# Mutating a minibinder against a phosphohistidine phosphatase

The target is a phosphohistidine phosphatase from unclassified Bacteroidota.

Target sequence: MKKIILVRHAKAEDTITSSDKERSLVAKGKKQAQFVAEKLKKIITPDLIITSSAFRALETAIIFATEMDYPHSKIVLNEQLYYDYDKYFLVELISNYKNIDTVFIFGHNMPISEVAYDLAVGYKKSMQKSEALGIKFNVSDWNDVLKTNGEVFINQLPQ

Starting binder: MSSSKEYTEQFLIPAMALMYEFDRLYEKSGSTSGKLKKKEKELRKAFKKGFRNYEDDEDNGEKFDEFAIEVAKILQDLIDELEQ

Backbone model:
Amino acid sequence: MKKIILVRHAKAEDTITSSDKERSLVAKGKKQAQFVAEKLKKIITPDLIITSSAFRALETAIIFATEMDYPHSKIVLNEQLYYDYDKYFLVELISNYKNIDTVFIFGHNMPISEVAYDLAVGYKKSMQKSEALGIKFNVSDWNDVLKTNGEVFINQLPQ
Amino acid sequence: MSSSKEYTEQFLIPAMALMYEFDRLYEKSGSTSGKLKKKEKELRKAFKKGFRNYEDDEDNGEKFDEFAIEVAKILQDLIDELEQ
């Protein structure tokens, strides 16, 4: 059984200053991310966390890691998750890691919502900020994920 | 890109994790100390400025690493003070 948990970053500052990548989470966003992570802690454990390098995504991933007792040193940054990508890129990225079954991916609209749409049967909407969508695949190898339809087993919205 | 990210990842994440740890402990403690909260906020602002300065010139990676280590030390001091 392979599991992908897609998380759209939490609510961040409006663009007011220097760089989009430096936009940080606002207080409401931090509380919403914390709420979602606390709910997920009771039902799932990450084997791997991969995040966009943008501050708002990385901060969201750090909140999840802290609340879910995942070592911060094991968080992986991937620059392409800040830009455009598809399900083929995502599965290939994940397949480079050995002995993992449950992966958390932190990213941005629209790419994260497009991947959710393409992987999950019946998920036909854009992901909200702080939403966590868990998709499970009845396969034993990551390379077989794209040959099957994913089943939604987690859809945690922010409070 | 990956090599520059490796240096930033090594020290960026620990400093940002301590910023979240401070926020969490501050809320949990019920502290009303505006002084500690203000110090953490100013430190976070300086950290973001330092990150931006080094993001534009990857040759400054070692200087940002030294800065991030210093930020982490100060954050730990604030956390220690909060817990007293």

All structures and outcomes here are computed predictions, and none has been tested by experiment.

## Mutant 1

The binder mutations K5E and L12Y leave predicted binding about level with the parent, the best design so far, which is retained. Both lie in helix 1. K5 sits near the like charge of target K21, while E5 only grazes target L77. L12 packs against target F55 and L58, whereas the bulkier Y12 just brushes L58 and L77. Relief of repulsion may offset the poorer packing.

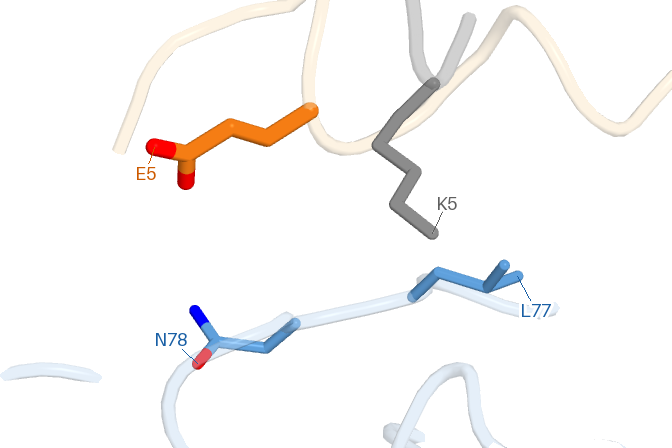
K5E near target L77 and N78, with the old binder laid onto the new pose, the old side chain gray, the new one orange and target residues blue. Dashes in these pictures mark polar contacts in a single prediction; a bond that most other predictions lack is treated as absent in the text.

## Mutant 2

R24A with R52L brings a large predicted loss and is discarded. In the parent, R24 of helix 1 lightly touches target T66 and E67. R52 of helix 2 lies against target S18 and E22, holding E22 by a salt bridge and a backbone hydrogen bond. Leucine cannot supply that charge, a plausible cause, but the mutant has no reliable docked structure to inspect.

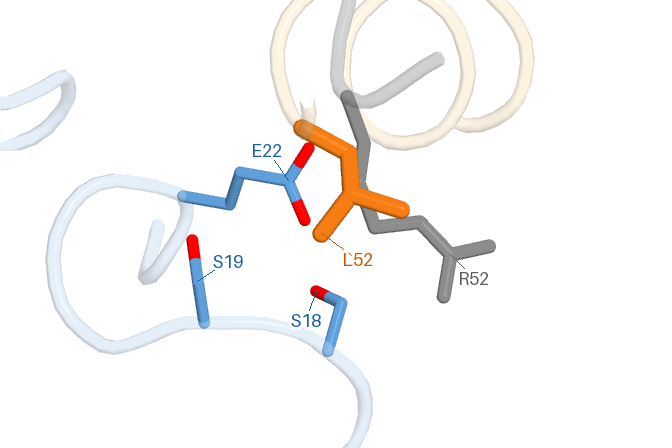
R52L with target S18, S19 and E22.

## Mutant 3

With E9D and G50A, the binder comes out ahead in the prediction and becomes the parent. Residue 9 in helix 1 rests on target L77 both before and after, and residue 50 in helix 2 makes no lasting target contact. The contacts therefore do not explain the gain, although alanine generally stabilizes a helix better than glycine.

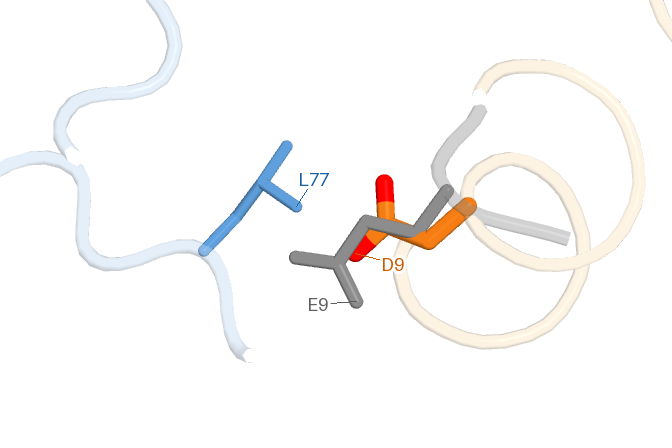
E9D beside target L77.

## Mutant 4

I13K and E27Q, both in helix 1, fall far behind in the prediction and are dropped. I13 fills a largely nonpolar patch formed by target I62, H72, I75 and L77. K13 keeps only I75, packing against it and hydrogen bonding to its backbone. Q27 gives up the salt bridge to target K31 and merely skims K31 and Q34. A charge probably suits the nonpolar patch poorly, but either mutation could contribute.

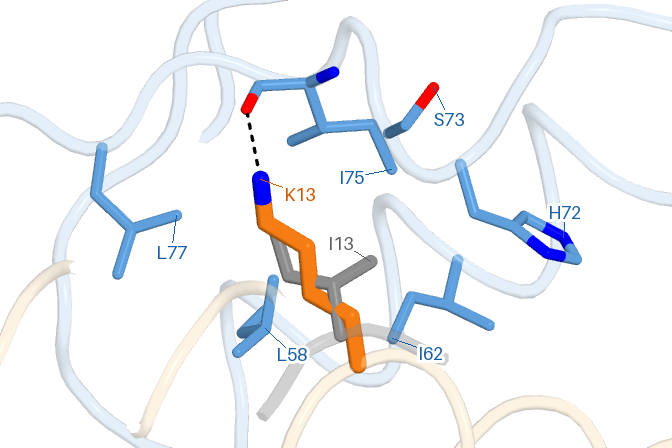
I13K among target L58, I62, H72, S73, I75 and L77.

## Mutant 5

Combining Y20E and F51L gives a predicted loss, so the parent stays. Y20 in helix 1 lies on target I63 and T66 and hydrogen bonds to E67. E20 instead pairs with target K30 and packs against I62 and I63. L51 in helix 2 still meets target F55. Binder R24 also loses a salt bridge to target E67, and binder R52 leaves target S18. The new charge pair apparently cannot make up for these changes and the removal of the aromatic rings.

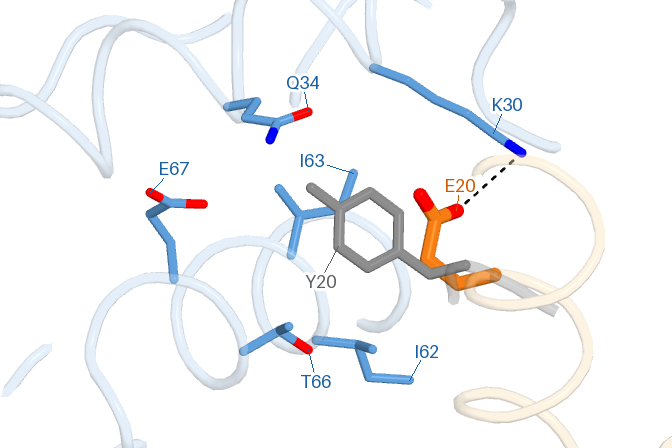
Y20E with target K30, Q34, I62, I63, T66 and E67.

## Mutant 6

F47A and F51Y in helix 2 make little predicted difference and are not kept. Residue 47 only grazes target F55 in either form. Y51 extends the parent's F55 contact to target K21, E22, S53 and A54, and hydrogen bonds to the backbone of S53 and F55. Binder M19 and Y54 also gain packing, while binder R52 loses its hold on target S18. Added contacts need not mean better predicted binding.

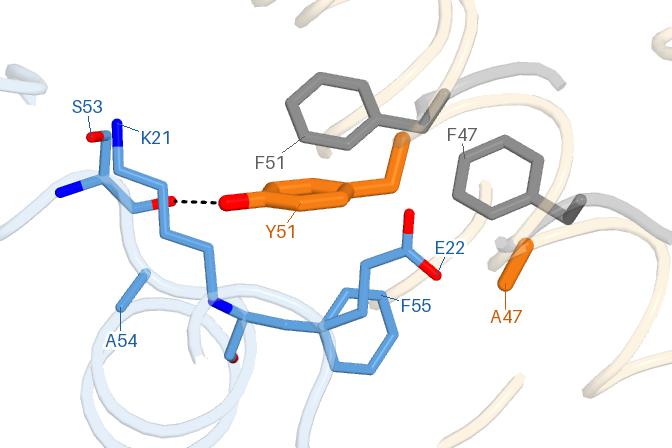
F51Y and F47A near target K21, E22, S53, A54 and F55.

## Mutant 7

The helix 2 pair R44P and R52Y comes out behind in the prediction and is set aside. R44 forms a salt bridge with target E59, despite nearby target K30, whereas P44 has no steady contact. Y52 still packs against target E22 but lacks the arginine's salt bridge to it and hydrogen bond to S18. Losing these charge pairs probably costs something, and proline may also distort the helix.

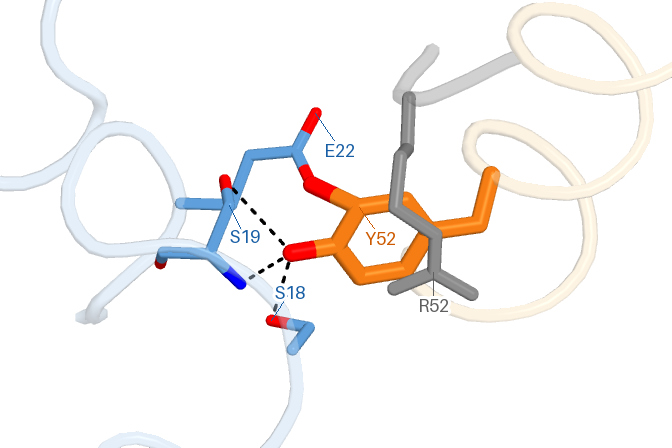
R52Y with target S18, S19 and E22.

## Mutant 8

A large predicted loss follows Y20F, D23E and E55M, and the parent stands. Without a hydroxyl, F20 cannot hydrogen bond to target E67, and it settles against K30, E59, I62 and I63. E23 preserves the salt bridge to target K30. M55 in helix 2 gives up one to target K21. Binder R24 and E27 lose their salt bridges too, while the start of helix 1 picks up target N78, E79 and F89. Such scattered changes suggest that the whole binder shifts.

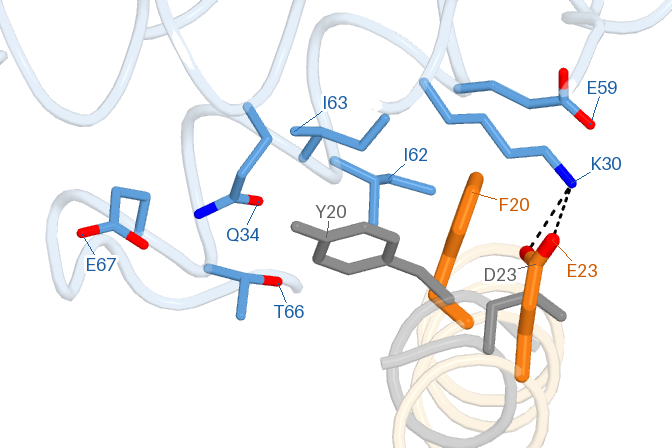
Y20F and D23E with target K30, Q34, E59, I62, I63, T66 and E67.

## Mutant 9

I13T and M16L in helix 1 yield a predicted gain, and this mutant is the new parent. T13 keeps target I62 and H72 but releases I75 and L77. L16 keeps target F55 and L58 but releases E59 and I62. Meanwhile binder L12 gains target F55, binder A17 gains target I62, and binder Y20 hydrogen bonds to target Q34, although binder R52 leaves target S18. The more compact side chains may let the helix seat better.

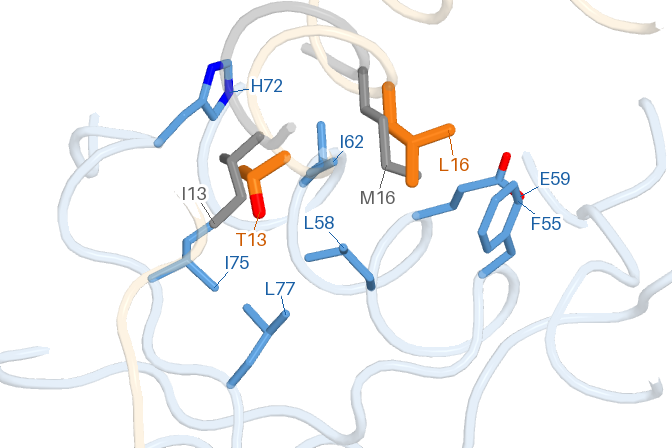
I13T and M16L with target F55, L58, E59, I62, H72, I75 and L77.

## Mutant 10

K5Q, A17L and F51L put the binder far behind in the prediction and are not carried forward. No dependable pose emerges. In the parent, K5 only skirts target L77, N78 and E79, A17 sits against target I62 and H72, and F51 meets target K21 and F55. Leucine may be too large at 17, though F51L also appeared in the predicted loss of mutant 5.

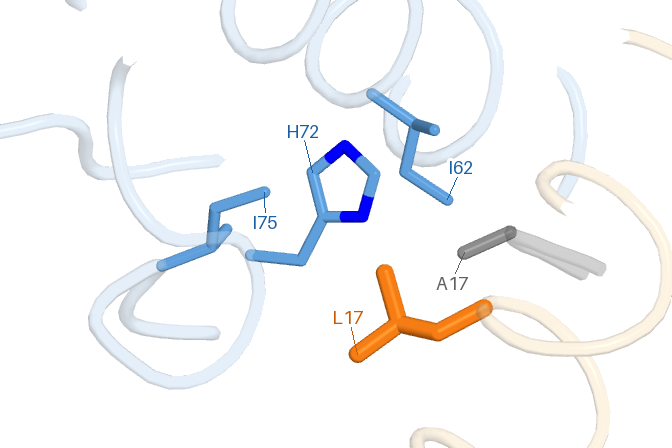
A17L beside target I62, H72 and I75.

## Mutant 11

D9E and E27L leave the prediction essentially unchanged, and the parent remains. Either acid at 9 rests on target L77. L27 gives up the salt bridge to target K31, while binder R52 regains its hydrogen bond to target S18. The K31 bridge thus seems dispensable, which makes I13K the likelier cause of the loss in mutant 4.

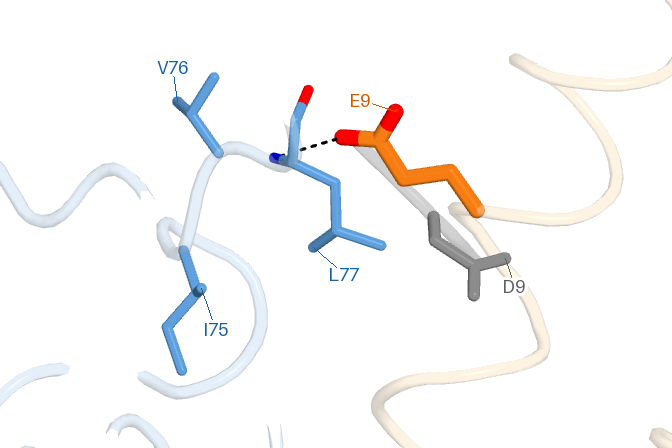
D9E near target I75, V76 and L77.

## Mutant 12

For K5E with F51P the result is a predicted loss, and neither is kept. E5 makes a backbone-to-backbone hydrogen bond with target E79, but P51 leaves target K21 and F55. Binder L16 slips from target F55 to I62, binder A17 loses target I62, and binder Y20 loses its bond to target Q34. K5E was tolerated in mutant 1, so suspicion falls on the proline, which removes a ring and may disrupt helix 2.

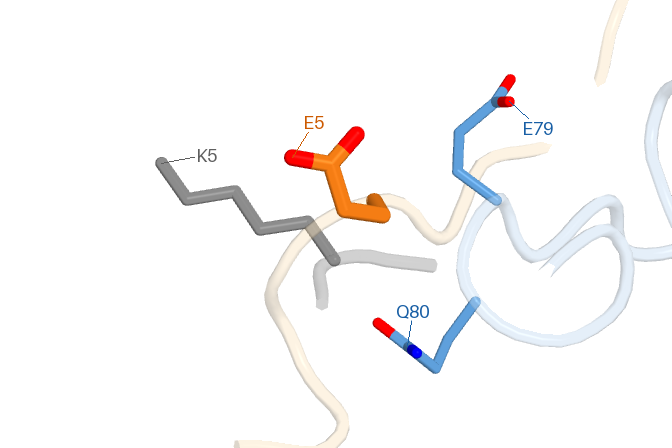
K5E near target E79 and Q80.

## Mutant 13

Together, S2V, K5R and F11L come out ahead in the prediction and form the next parent. Residues 2, in a loop, and 11, in helix 1, have no persistent target contact before or after. R5 turns a glancing contact with target E79 into a salt bridge, though it lies near target K21. Binder D9 leaves target L77 and approaches the like charge of E79. The bridge is a plausible source of the gain, but K5R is not tested alone.

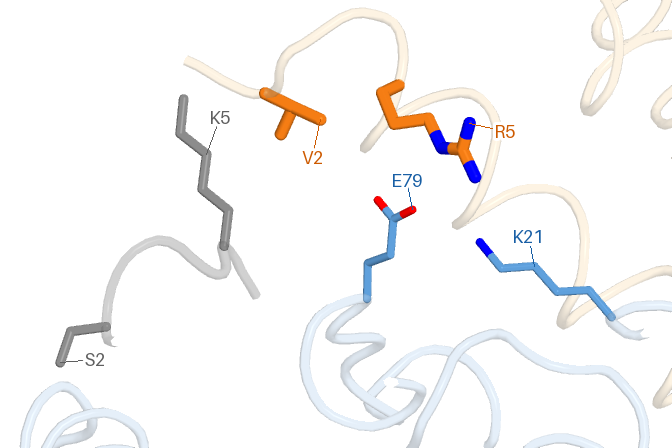
K5R and S2V with target K21 and E79, the old binder laid onto the new pose.

## Mutant 14

N53A, E58P and D59G produce neither a predicted gain nor a loss, and are not adopted. These positions, in helices 2 and 3, make no lasting target contact. Binder K48 gains a hydrogen bond to the backbone of target E22, while binder R44 loses its salt bridge to target E59, changes that may cancel.

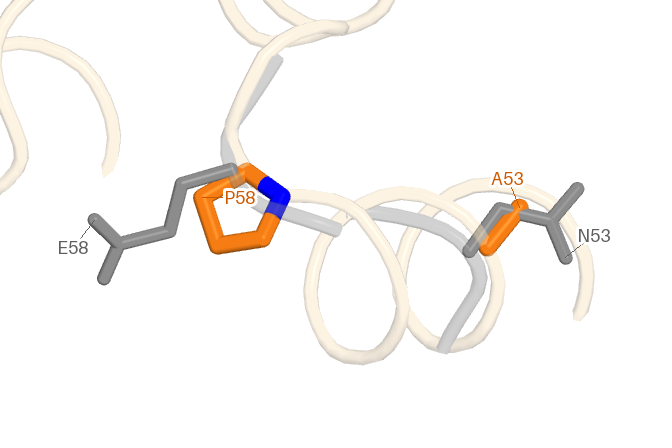
N53A and E58P, with no target residue close enough to draw.

## Mutant 15

F64L and D77A in helix 3 cause a large predicted loss, leaving the parent in place. Neither position contacts the target steadily, and the interface only sheds the repulsion between binder D9 and target E79. The contacts offer no explanation, though the mutations may weaken the binder's own fold.

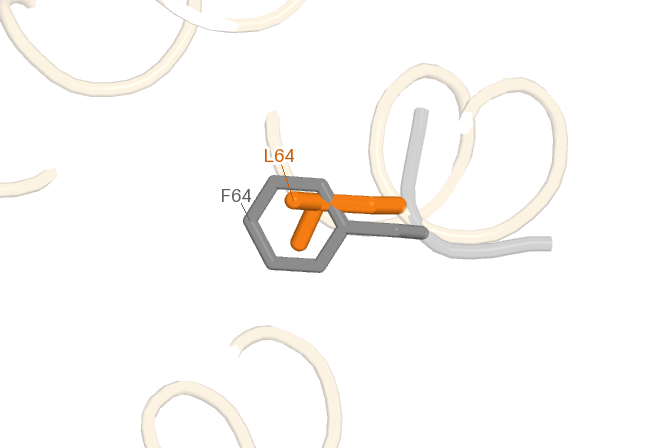
F64L, with no target residue close enough to draw.

## Mutant 16

R5K with F51V comes out behind in the prediction and is discarded. K5 only brushes target E79, losing the arginine's salt bridge. V51 still meets target F55 but trades K21 for E22. Binder R52 loses its salt bridge to target E22, while binder K48 gains a bond to that residue's backbone. Both the lost bridges and the smaller side chain at 51 may matter.

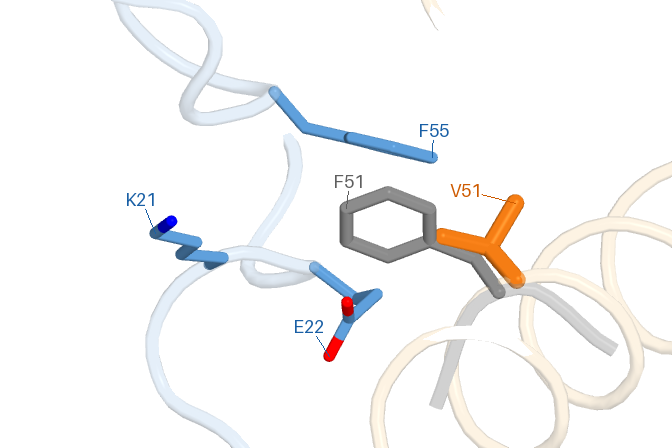
F51V with target K21, E22 and F55.

## The final design

Mutant 13 is the best overall, carrying S2V, K5R, E9D, F11L, I13T, M16L and G50A. It shows a large predicted gain over the starting binder, and its interface is modelled with confidence.

Final binder: MVSSREYTDQLLTPALALMYEFDRLYEKSGSTSGKLKKKEKELRKAFKKAFRNYEDDEDNGEKFDEFAIEVAKILQDLIDELEQ

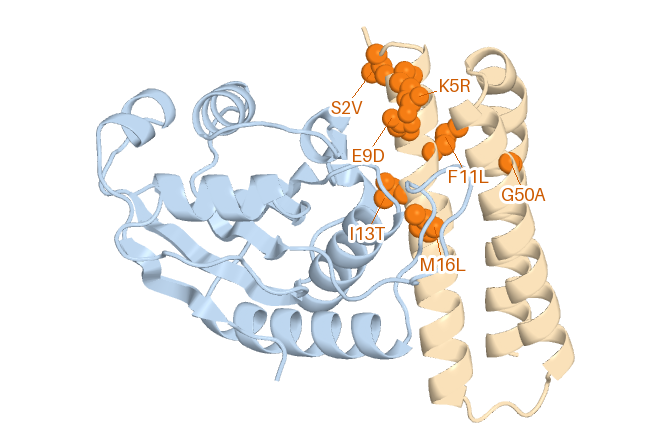
The final complex, with the target pale blue, the binder pale orange and side chains that differ from the start as orange spheres.

## What the target wants from a binder

Every mutant changes several positions, so preferences at any one are inferences.

The predictions favor a nonpolar center built around target F55 and L58. Binder L12 and L16 cover both, while F47, K48 and F51 also pack against F55. Position 51 seems to need an aromatic ring: tyrosine is tolerated, whereas every mutant with leucine, valine or proline there falls behind. Beside target I62 and H72, compact, uncharged side chains such as T13 and A17 are favored. Tyrosine suits position 20, packing against target I62, I63 and T66 while hydrogen bonding to Q34.

Around this center, the predictions favor complementary charges. Binder R5, K48 and R52 pair with target E79, E13 and E22, respectively, and binder D23 and E55 with target K30 and K21. The bridges from binder E27 and R44 appear more expendable.

The predictions argue against lysine at 13, bulk at 17, removing the tyrosine at 20 or arginine at 52, and proline in the contacting stretch of helix 2. They also favor keeping binder F64 and D77, even though neither has a steady contact with the target.